# Side-chain changes in a nanobody against a RimJ/RimL acetyltransferase

The target, a RimJ/RimL family protein N-acetyltransferase from Arachidicoccus (possibly a single domain of it): MAASIPFILVPFGQGDYADFRLLTQSDRVMEMITGSALSEAESKVHFEKVLQQNSIAPGFGNFKIINEQNQEFIGLAKLVLETADDKEVEIGFMLTESYQGKGIATEATRRLLETAGAQKTLTRVKAILDPQNKASRKILVGAGFVSEFVGEIDGLPGEVMSLLL

The starting binder, a nanobody of 123 residues: QVQLQESGGGLVQAGSSLRLACAATGSNFKFNFMGWYRQAPGKQRGMVAIIDDDGITDYADSVKGRFTISRDNAKNTVYLQMNSLKPEDTATYYCHASTNSLFPPIARGYSYWGQGTQVTVSS

Predicted structure:
């Protein structure tokens, strides 16, 4: 049983690149996502996508995870639509190394699933991950996700897990 | 095997234009980033321009307004249009491609470099 660190979810804004860079500059954080840290140029381009995703629909997009006690940046959690009229949404998370293994992603997932369930037009939540990402799979299975597909996605090993709403 | 083949380099006069191309062959990978880097005599290799699969770009300050990166996703090919060339643009230009992506975060990242093509700009 892990003690819960109090945190809040706050949408990323234009002034939050330095927080985002804390994730993307770390080989350890990015190991199960891209294999290694992003370059500064790659990180800047991805941050533009983070902001664009927040404009699709209110309450959806990419969120900072902030330690409520000390205001420290913990990581990113996402609940992302490709278009405003999609019937499915993608969930995901990335935590700084010092905040991993403390139950934060599990609780962030629970909160984001409540948000998705309250949106009556949504029918499922999906997660896309490297099949070797055992930590994320454990969190998703614990939240009721099942594996839907394991194979190649864009020519690379990938897995889609889903939860019906 | 993945190969990046650059073309379009050469010797030109200041003020001229060149267009570099780089085709990625030998893979089923979607390359989320493609780009151009250069290494001038006495300097370290540095980013010139990058472009993602949605067309979002970043440029080194020294080339903004003069160079334009573009890509053809169906051909896995990236281009660099270099206008108003200056002697300080003289360098070996390297194509780079990577699968790095947060959207979606699918796989271990791969990145590849081309062999390089020489661009020489005389005054």
């Amino acid at each position: 049983m892990a003690a819960s660190i109090p945190f809040i979810l706050v949408p990323f804004g234009q002034g939050d690149y330095a927080d985002f860079r804390l994730l993307t500059q770390s080989d350890r954080v990015m190991e199960m996502i891209t294999g290694s840290a992003l370059s500064e140029a790659e990180s800047k381009v991805h941050f533009e996508k983070v902001l664009q995703q927040n404009s699709i629909a209110p309450g959806f997009g990419n969120f900072k995870i902030i330690n409520e006690q000390n205001q420290e940046f913990i990581g990113l959690a996402k609940l992302v639509l490709e278009t405003a009229d999609d019937k499915e949404v993608e969930i995901g998370f990335m935590l700084t190394e010092s905040y991993q293994g403390k139950g934060i992603a599990t609780e962030a997932t629970r909160r984001l699933l409540e948000t998705a369930g309250a949106q009556k037009t949504l029918t499922r939540v999906k997660a896309i991950l490297d099949p070797q990402n055992k930590a994320s799979r454990k969190i998703l299975v614990g939240a009721g996700f099942v594996s839907e597909f394991v194979g190649e996605i864009d020519g690379l090993p990938g897995e889609v897990m889903s939860l019906l709403l | 095997q993945v190969q990046l083949q650059e073309s379009g380099g050469g010797l030109v006069q200041a003020g001229s234009s060149l267009r570099l191309a780089c085709a990625a062959t030998g893979s089923n990978f979607k390359f989320n980033f493609m780009g151009w880097y250069r290494q001038a005599p006495g300097k370290q290799r540095g980013m010139v321009a990058i472009i993602d699969d949605d067309g979002i770009t970043d440029y080194a300050d020294s080339v903004k307004g003069r160079f334009t990166i573009s890509r053809d996703n169906a051909k896995n090919t990236v281009y660099l249009q270099m206008n108003s060339l200056k002697p300080e643009d003289t360098a070996t230009y390297y194509c780079h491609a990577s699968t790095n992506s947060l959207f979606p975060p699918i796989a271990r990242g791969y990145s590849y470099w081309g062999q390089g093509t020489q661009v020489t700009v005389s005054s």

On the target, the site included a helical face carrying A41, E42, V45, H46, E48 and K49, the nonpolar residues F20, M94 and I128, and loops around T34 and L156. The nanobody met the helix with residues from all three of its binding loops, CDR1, CDR2 and CDR3, while CDR1 and CDR3 also reached the target's loops.

All structures and binding effects described here were computed, not measured. Each mutant was made from the running best and compared with it. Residues are numbered sequentially along each chain, not by an antibody scheme.

## 1. Position 52 in CDR2

Mutating D to L at position 52 gave a poorer predicted binder. The aspartate had packed on target V45 and formed a salt bridge with target K49, but leucine kept only the packing. Binder D53 also lost its bridge to K49, and binder M47 and I50 lost contacts on the helix. A nonpolar side chain apparently could not make up for the missing charge.

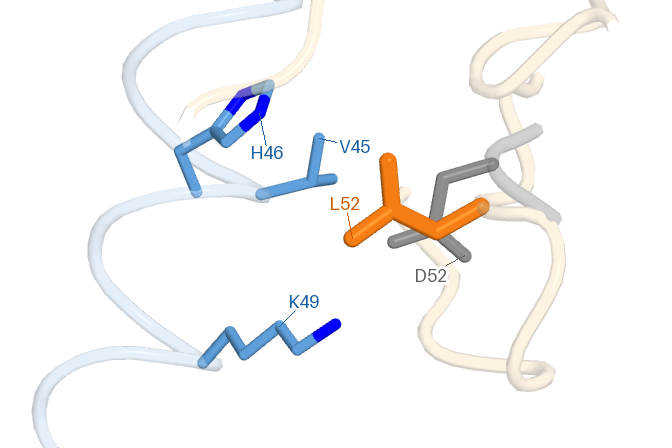
D to L at binder position 52 beside target V45, H46 and K49, with the old side chain gray, the new one orange and target residues blue. Dashes in these pictures mark polar contacts in a single prediction; the text follows the consensus of the predictions, so the two can differ.

## 2. Position 33 in CDR1

With F to Y at position 33, the modelled interface deteriorated. Tyrosine kept the phenylalanine's packing on target E42, V45 and H46 and added hydrogen bonds to H46 and the E42 backbone. However, binder I50 lost its packing on V45, and binder N100 its packing on E42. Accommodating the hydroxyl may have cost the neighbors more than the new bonds returned.

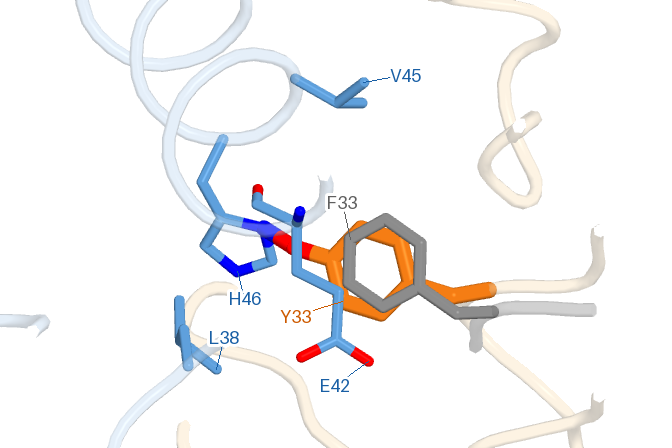
F to Y at binder position 33, with target L38, E42, V45 and H46.

## 3. Position 50 in CDR2

The mutation I to Y at position 50 was strongly disfavored by the calculation. Isoleucine had rested on target A41, E42 and V45, whereas tyrosine no longer packed on V45. Binder M47 left A41, binder D52 lost its salt bridge to target K49, and binder K30 lost its backbone hydrogen bond to target D154. Such scattered losses suggested that the large ring shifted the nanobody's seating.

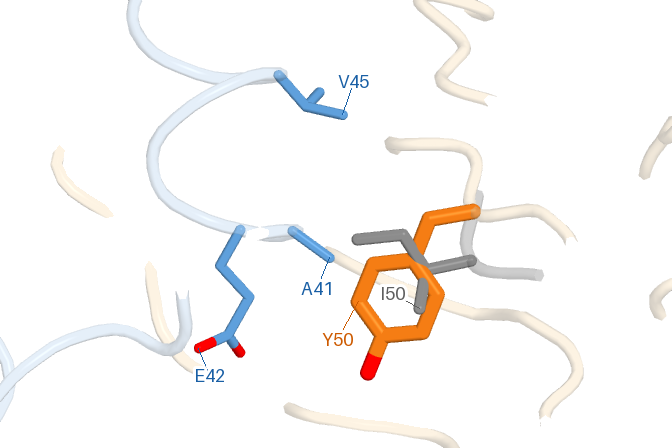
I to Y at binder position 50, with target A41, E42 and V45.

## 4. Position 103 in CDR3

Changing F to L at position 103 produced a much poorer predicted binder. The ring had spanned target H46, K49 and Q53, but leucine packed on K49 alone. The salt bridge from binder K30 to target D154 and the packing of binder N100 on target E42 also disappeared. Leucine, though hydrophobic, probably lacked the broad, flat surface needed here.

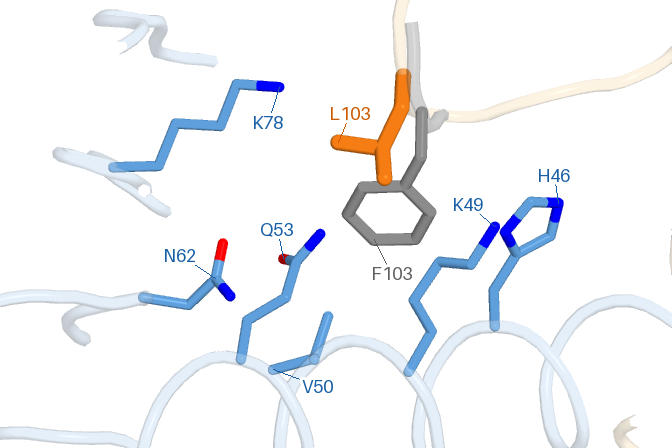
F to L at binder position 103, with target H46, K49, V50, Q53, N62 and K78.

## 5. Position 102 in CDR3

The modelled interface deteriorated sharply with L to H at position 102. Leucine had packed among target F20, H46 and M94, a largely nonpolar setting. The mutant could not be placed reliably on the target, so its contacts were unknown. Burying a polar imidazole without suitable hydrogen-bond partners was a plausible source of the penalty.

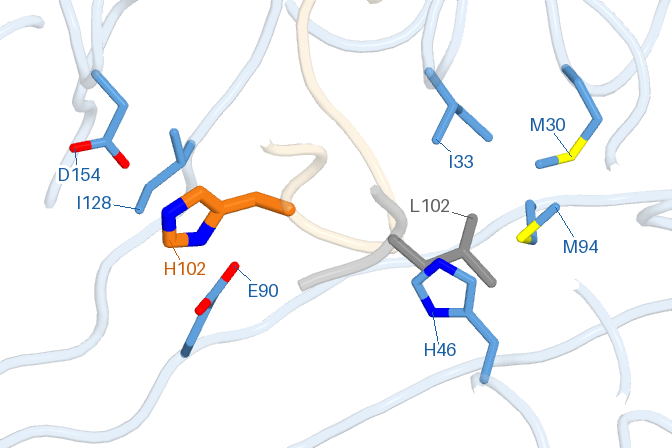
L to H at binder position 102, with target M30, I33, H46, E90, M94, I128 and D154.

## 6. Position 102 in CDR3

L to R at position 102 was expected to reduce affinity greatly. Here too, no trustworthy arrangement of the complex emerged. Arginine is long and charged, and would be costly to strip of water beside target F20 and M94. Together with histidine, it suggested that this pocket was a poor home for polar groups.

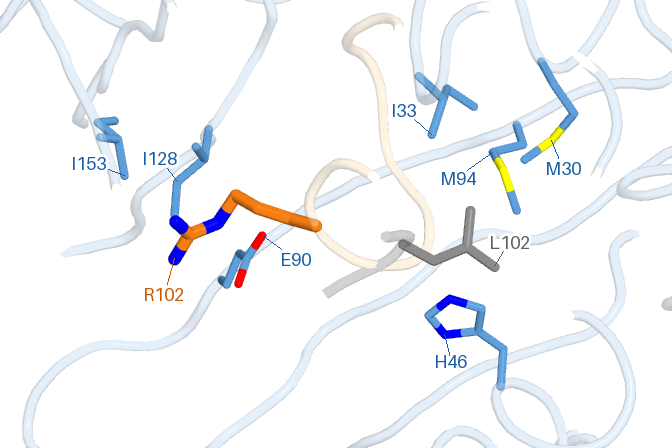
L to R at binder position 102, laid onto the earlier design's pose, with target M30, I33, H46, E90, M94, I128 and I153.

## 7. Position 56 in CDR2

The calculation disfavored I to V at position 56. Isoleucine had packed on target V45, E48 and K49, while valine, a carbon shorter, reached only V45. Glutamate and lysine have nonpolar stems beneath their charged tips, and the extra length probably let isoleucine cover them.

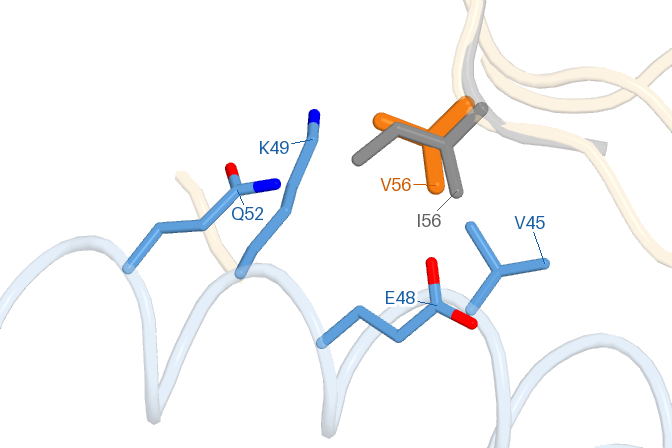
I to V at binder position 56, with target V45, E48, K49 and Q52.

## 8. Position 33 in CDR1

Mutating F to W at position 33 made a far poorer predicted binder. Phenylalanine had lain against target E42, V45 and H46, but with tryptophan the binding geometry was uncertain. Since tyrosine had also fared worse, the simplest inference was that this space had little room for anything larger than a phenyl ring.

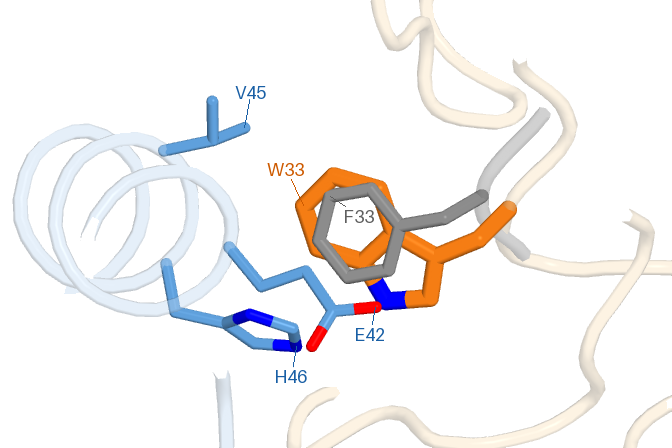
F to W at binder position 33, with target E42, V45 and H46.

## 9. Position 54 in CDR2

D to N at position 54 was expected to reduce affinity. Aspartate had packed against target K49 and paired with its charge, whereas the similarly sized but neutral asparagine only grazed it. Binder D52 and D53 lost their salt bridges to K49 as well, suggesting that these aspartates held the lysine as a group.

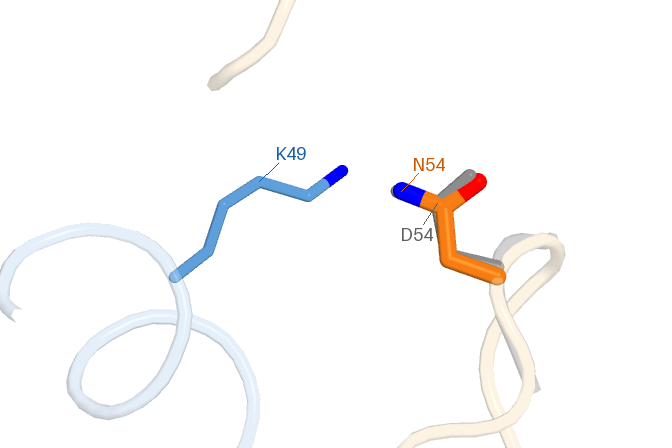
D to N at binder position 54, with target K49.

## 10. Position 100 in CDR3

With N to G at position 100, the modelled interface deteriorated. Asparagine had packed on target T34, L38 and E42 and hydrogen-bonded to E42. Glycine made only glancing contact with target T34 and H46. Binder T99 also came off target L156, and binder K30 lost its backbone bond to target D154. Removing the side chain probably took away an anchor and loosened the loop.

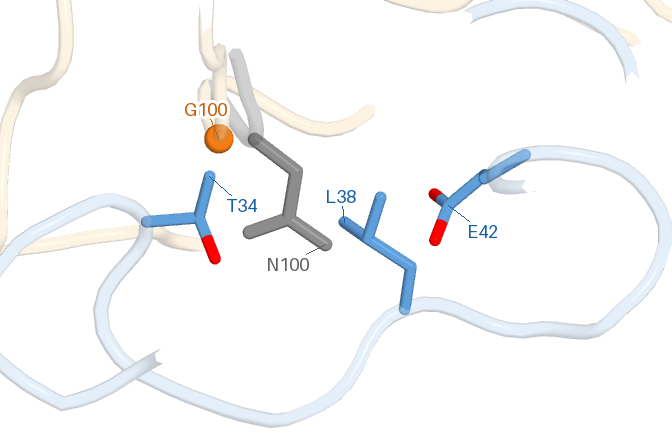
N to G at binder position 100, with target T34, L38 and E42.

## 11. Position 109 in CDR3

The mutation G to S at position 109 was favored by the calculation, and the mutant became the running best. The contacts did not explain the gain. Glycine's backbone hydrogen bond to target T34 gave way to a light touch. Binder D53 lost its bridge to target K49, binder D54 its packing there, and binder S98 its hydrogen bond to target E42. Serine may have restrained the loop, but that remained conjecture.

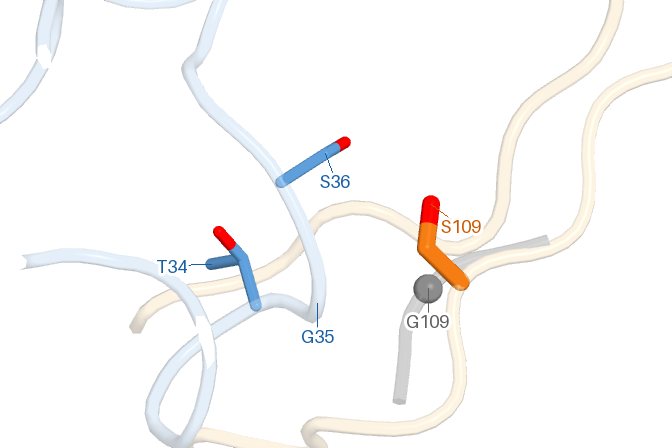
G to S at binder position 109, with target T34, G35 and S36.

## 12. Position 103 in CDR3

F to Y at position 103 gave a poorer predicted binder than the running best, which now carried S109. Tyrosine stayed on target K49, reached target K78 and hydrogen-bonded to target Q53 and N62, while binder N100 gained packing on target E42. Yet the ring no longer packed on H46 or Q53. Leucine had lost the same packing, so it may have mattered more than the added polar bonds.

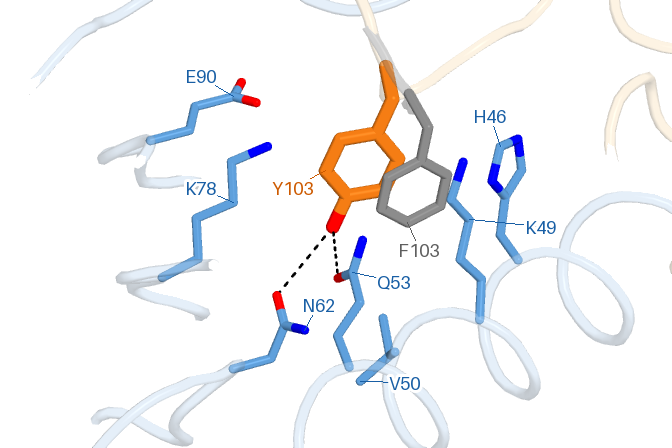
F to Y at binder position 103, with target H46, K49, V50, Q53, N62, K78 and E90.

## 13. Position 104 in CDR3

The modelled interface improved with P to Y at position 104, which joined S109 in the running best. Proline had packed only on target I128. Tyrosine kept that contact, extended to target I153, L156 and P157, and hydrogen-bonded to the backbone of L156, P157 and G158. Its ring and hydroxyl seemed well matched to a loop offering both nonpolar side chains and accessible backbone.

Elsewhere, binder D53 regained its bridge to target K49, and binder S98 and N100 gained contacts with target E42. Binder K30 lost its packing and backbone bond with target D154.

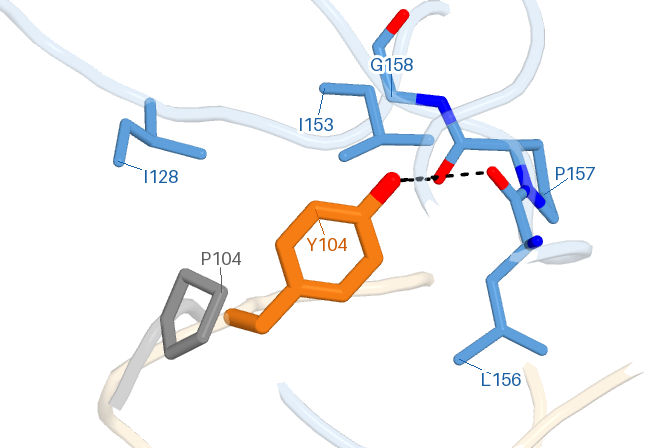
P to Y at binder position 104, with target I128, I153, L156, P157 and G158.

## 14. Position 102 in CDR3

L to I at position 102 was expected to enhance affinity, and it was carried forward with Y104 and S109. Both residues packed on target F20 and H46 and made a backbone hydrogen bond to H46. Isoleucine exchanged leucine's contacts with target M30 and M94 for one with target I33, and binder F103 gained packing on target V50. Unlike histidine and arginine, it kept the position nonpolar, and its different branching perhaps seated the loop better.

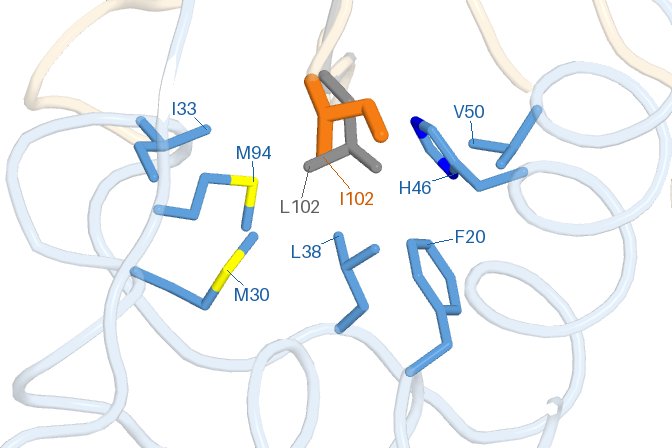
L to I at binder position 102, with target F20, M30, I33, L38, H46, V50 and M94.

## 15. Position 101 in CDR3

The calculation strongly disfavored S to L at position 101. Serine had only brushed target I33, T34 and H46, and the leucine mutant yielded no dependable model of the complex. Light contact need not mean spare room: the larger side chain may have crowded the target or distorted CDR3.

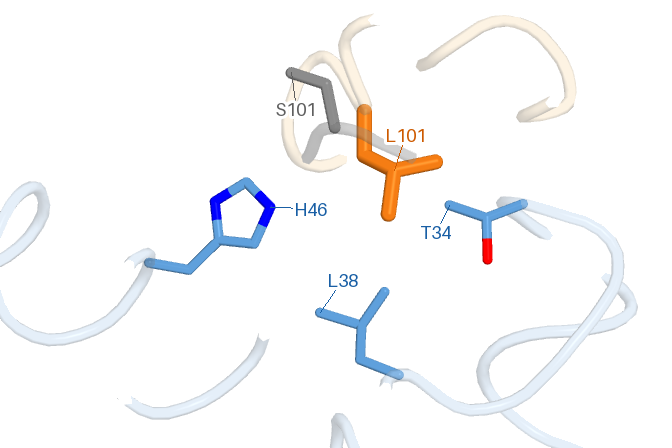
S to L at binder position 101, with target T34, L38 and H46.

## 16. Position 109 in CDR3

Changing S to A at position 109 resulted in a poorer predicted binder. In the running best, serine by now made a backbone hydrogen bond to target T34. Alanine merely skimmed T34, and binder I106 lost its own backbone bond to that residue. As serine had also outperformed glycine, its hydroxyl may have helped shape the loop, although the lost bonds belonged to the main chain.

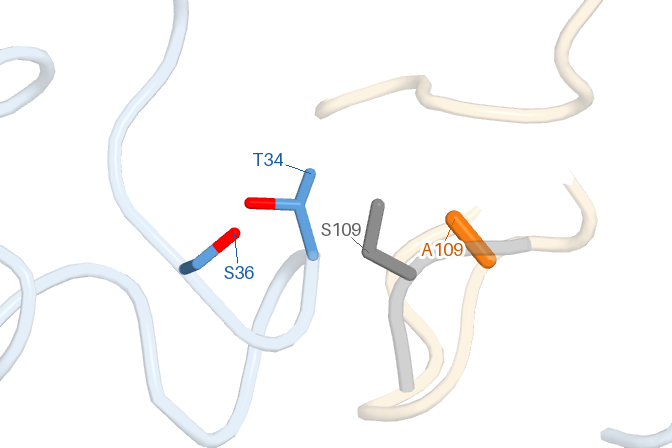
S to A at binder position 109, with target T34 and S36.

## 17. Position 29 in CDR1

F to V at position 29 was expected to reduce affinity. Phenylalanine had packed on target G155 and L156, while valine made only faint contact with these and with D154. Binder K30 regained packing on D154, apparently too little to compensate. Valine was probably too short to cover this loop.

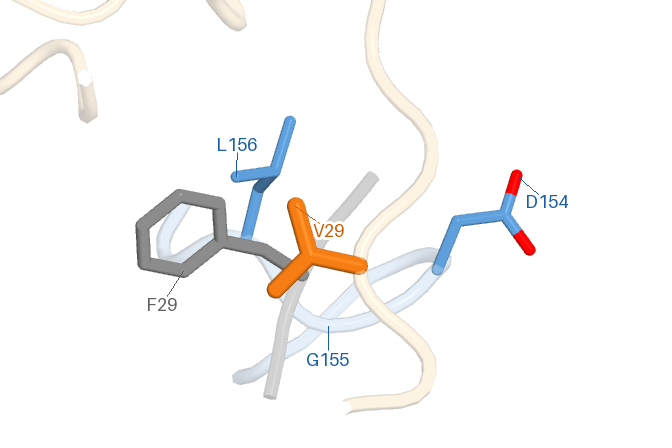
F to V at binder position 29, with target D154, G155 and L156.

## The final design and what the target wants

The best design overall: QVQLQESGGGLVQAGSSLRLACAATGSNFKFNFMGWYRQAPGKQRGMVAIIDDDGITDYADSVKGRFTISRDNAKNTVYLQMNSLKPEDTATYYCHASTNSIFYPIARSYSYWGQGTQVTVSS

It carried L to I at position 102, P to Y at position 104 and G to S at position 109, all in CDR3. It was a far better predicted binder than the starting nanobody, and its interface was modelled with confidence.

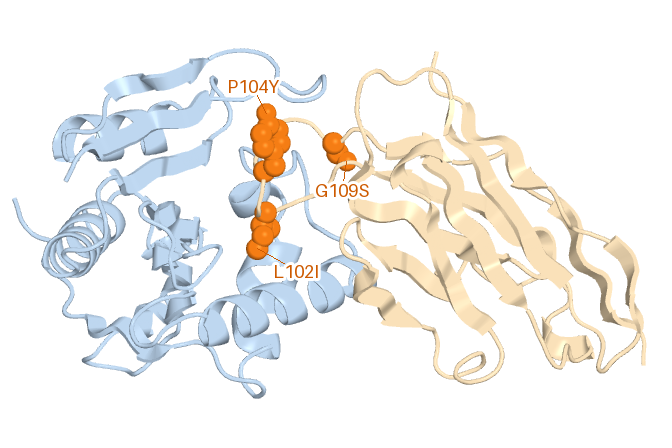
The whole final complex, with the target pale blue, the binder pale orange and the side chains that differ from the start as orange spheres.

Along the target's helix, the predictions favored closely fitted hydrophobic side chains: phenylalanine at binder positions 33 and 103, and isoleucine at 50 and 56. Target K49 called for negative charge, supplied by binder D52, D53 and D54, while target E42 suited the hydrogen-bonding amide of binder N100.

Beside target F20, I33 and H46, the calculation preferred a branched nonpolar residue at binder position 102, with isoleucine ahead of leucine. The target loop around L156 favored aromatic cover from binder F29 and Y104, the latter also bonding to its backbone. Near target T34, serine was the preferred residue at binder position 109.

The predictions argued against extra bulk at binder positions 33, 50 and 101, histidine or arginine at 102, neutral replacements at 52 and 54, and smaller side chains at 29, 56, 100 and 103. Tyrosine was favored where it extended existing packing, as at 104, and disfavored where its hydrogen bonds came at the expense of packing, as at 33 and 103.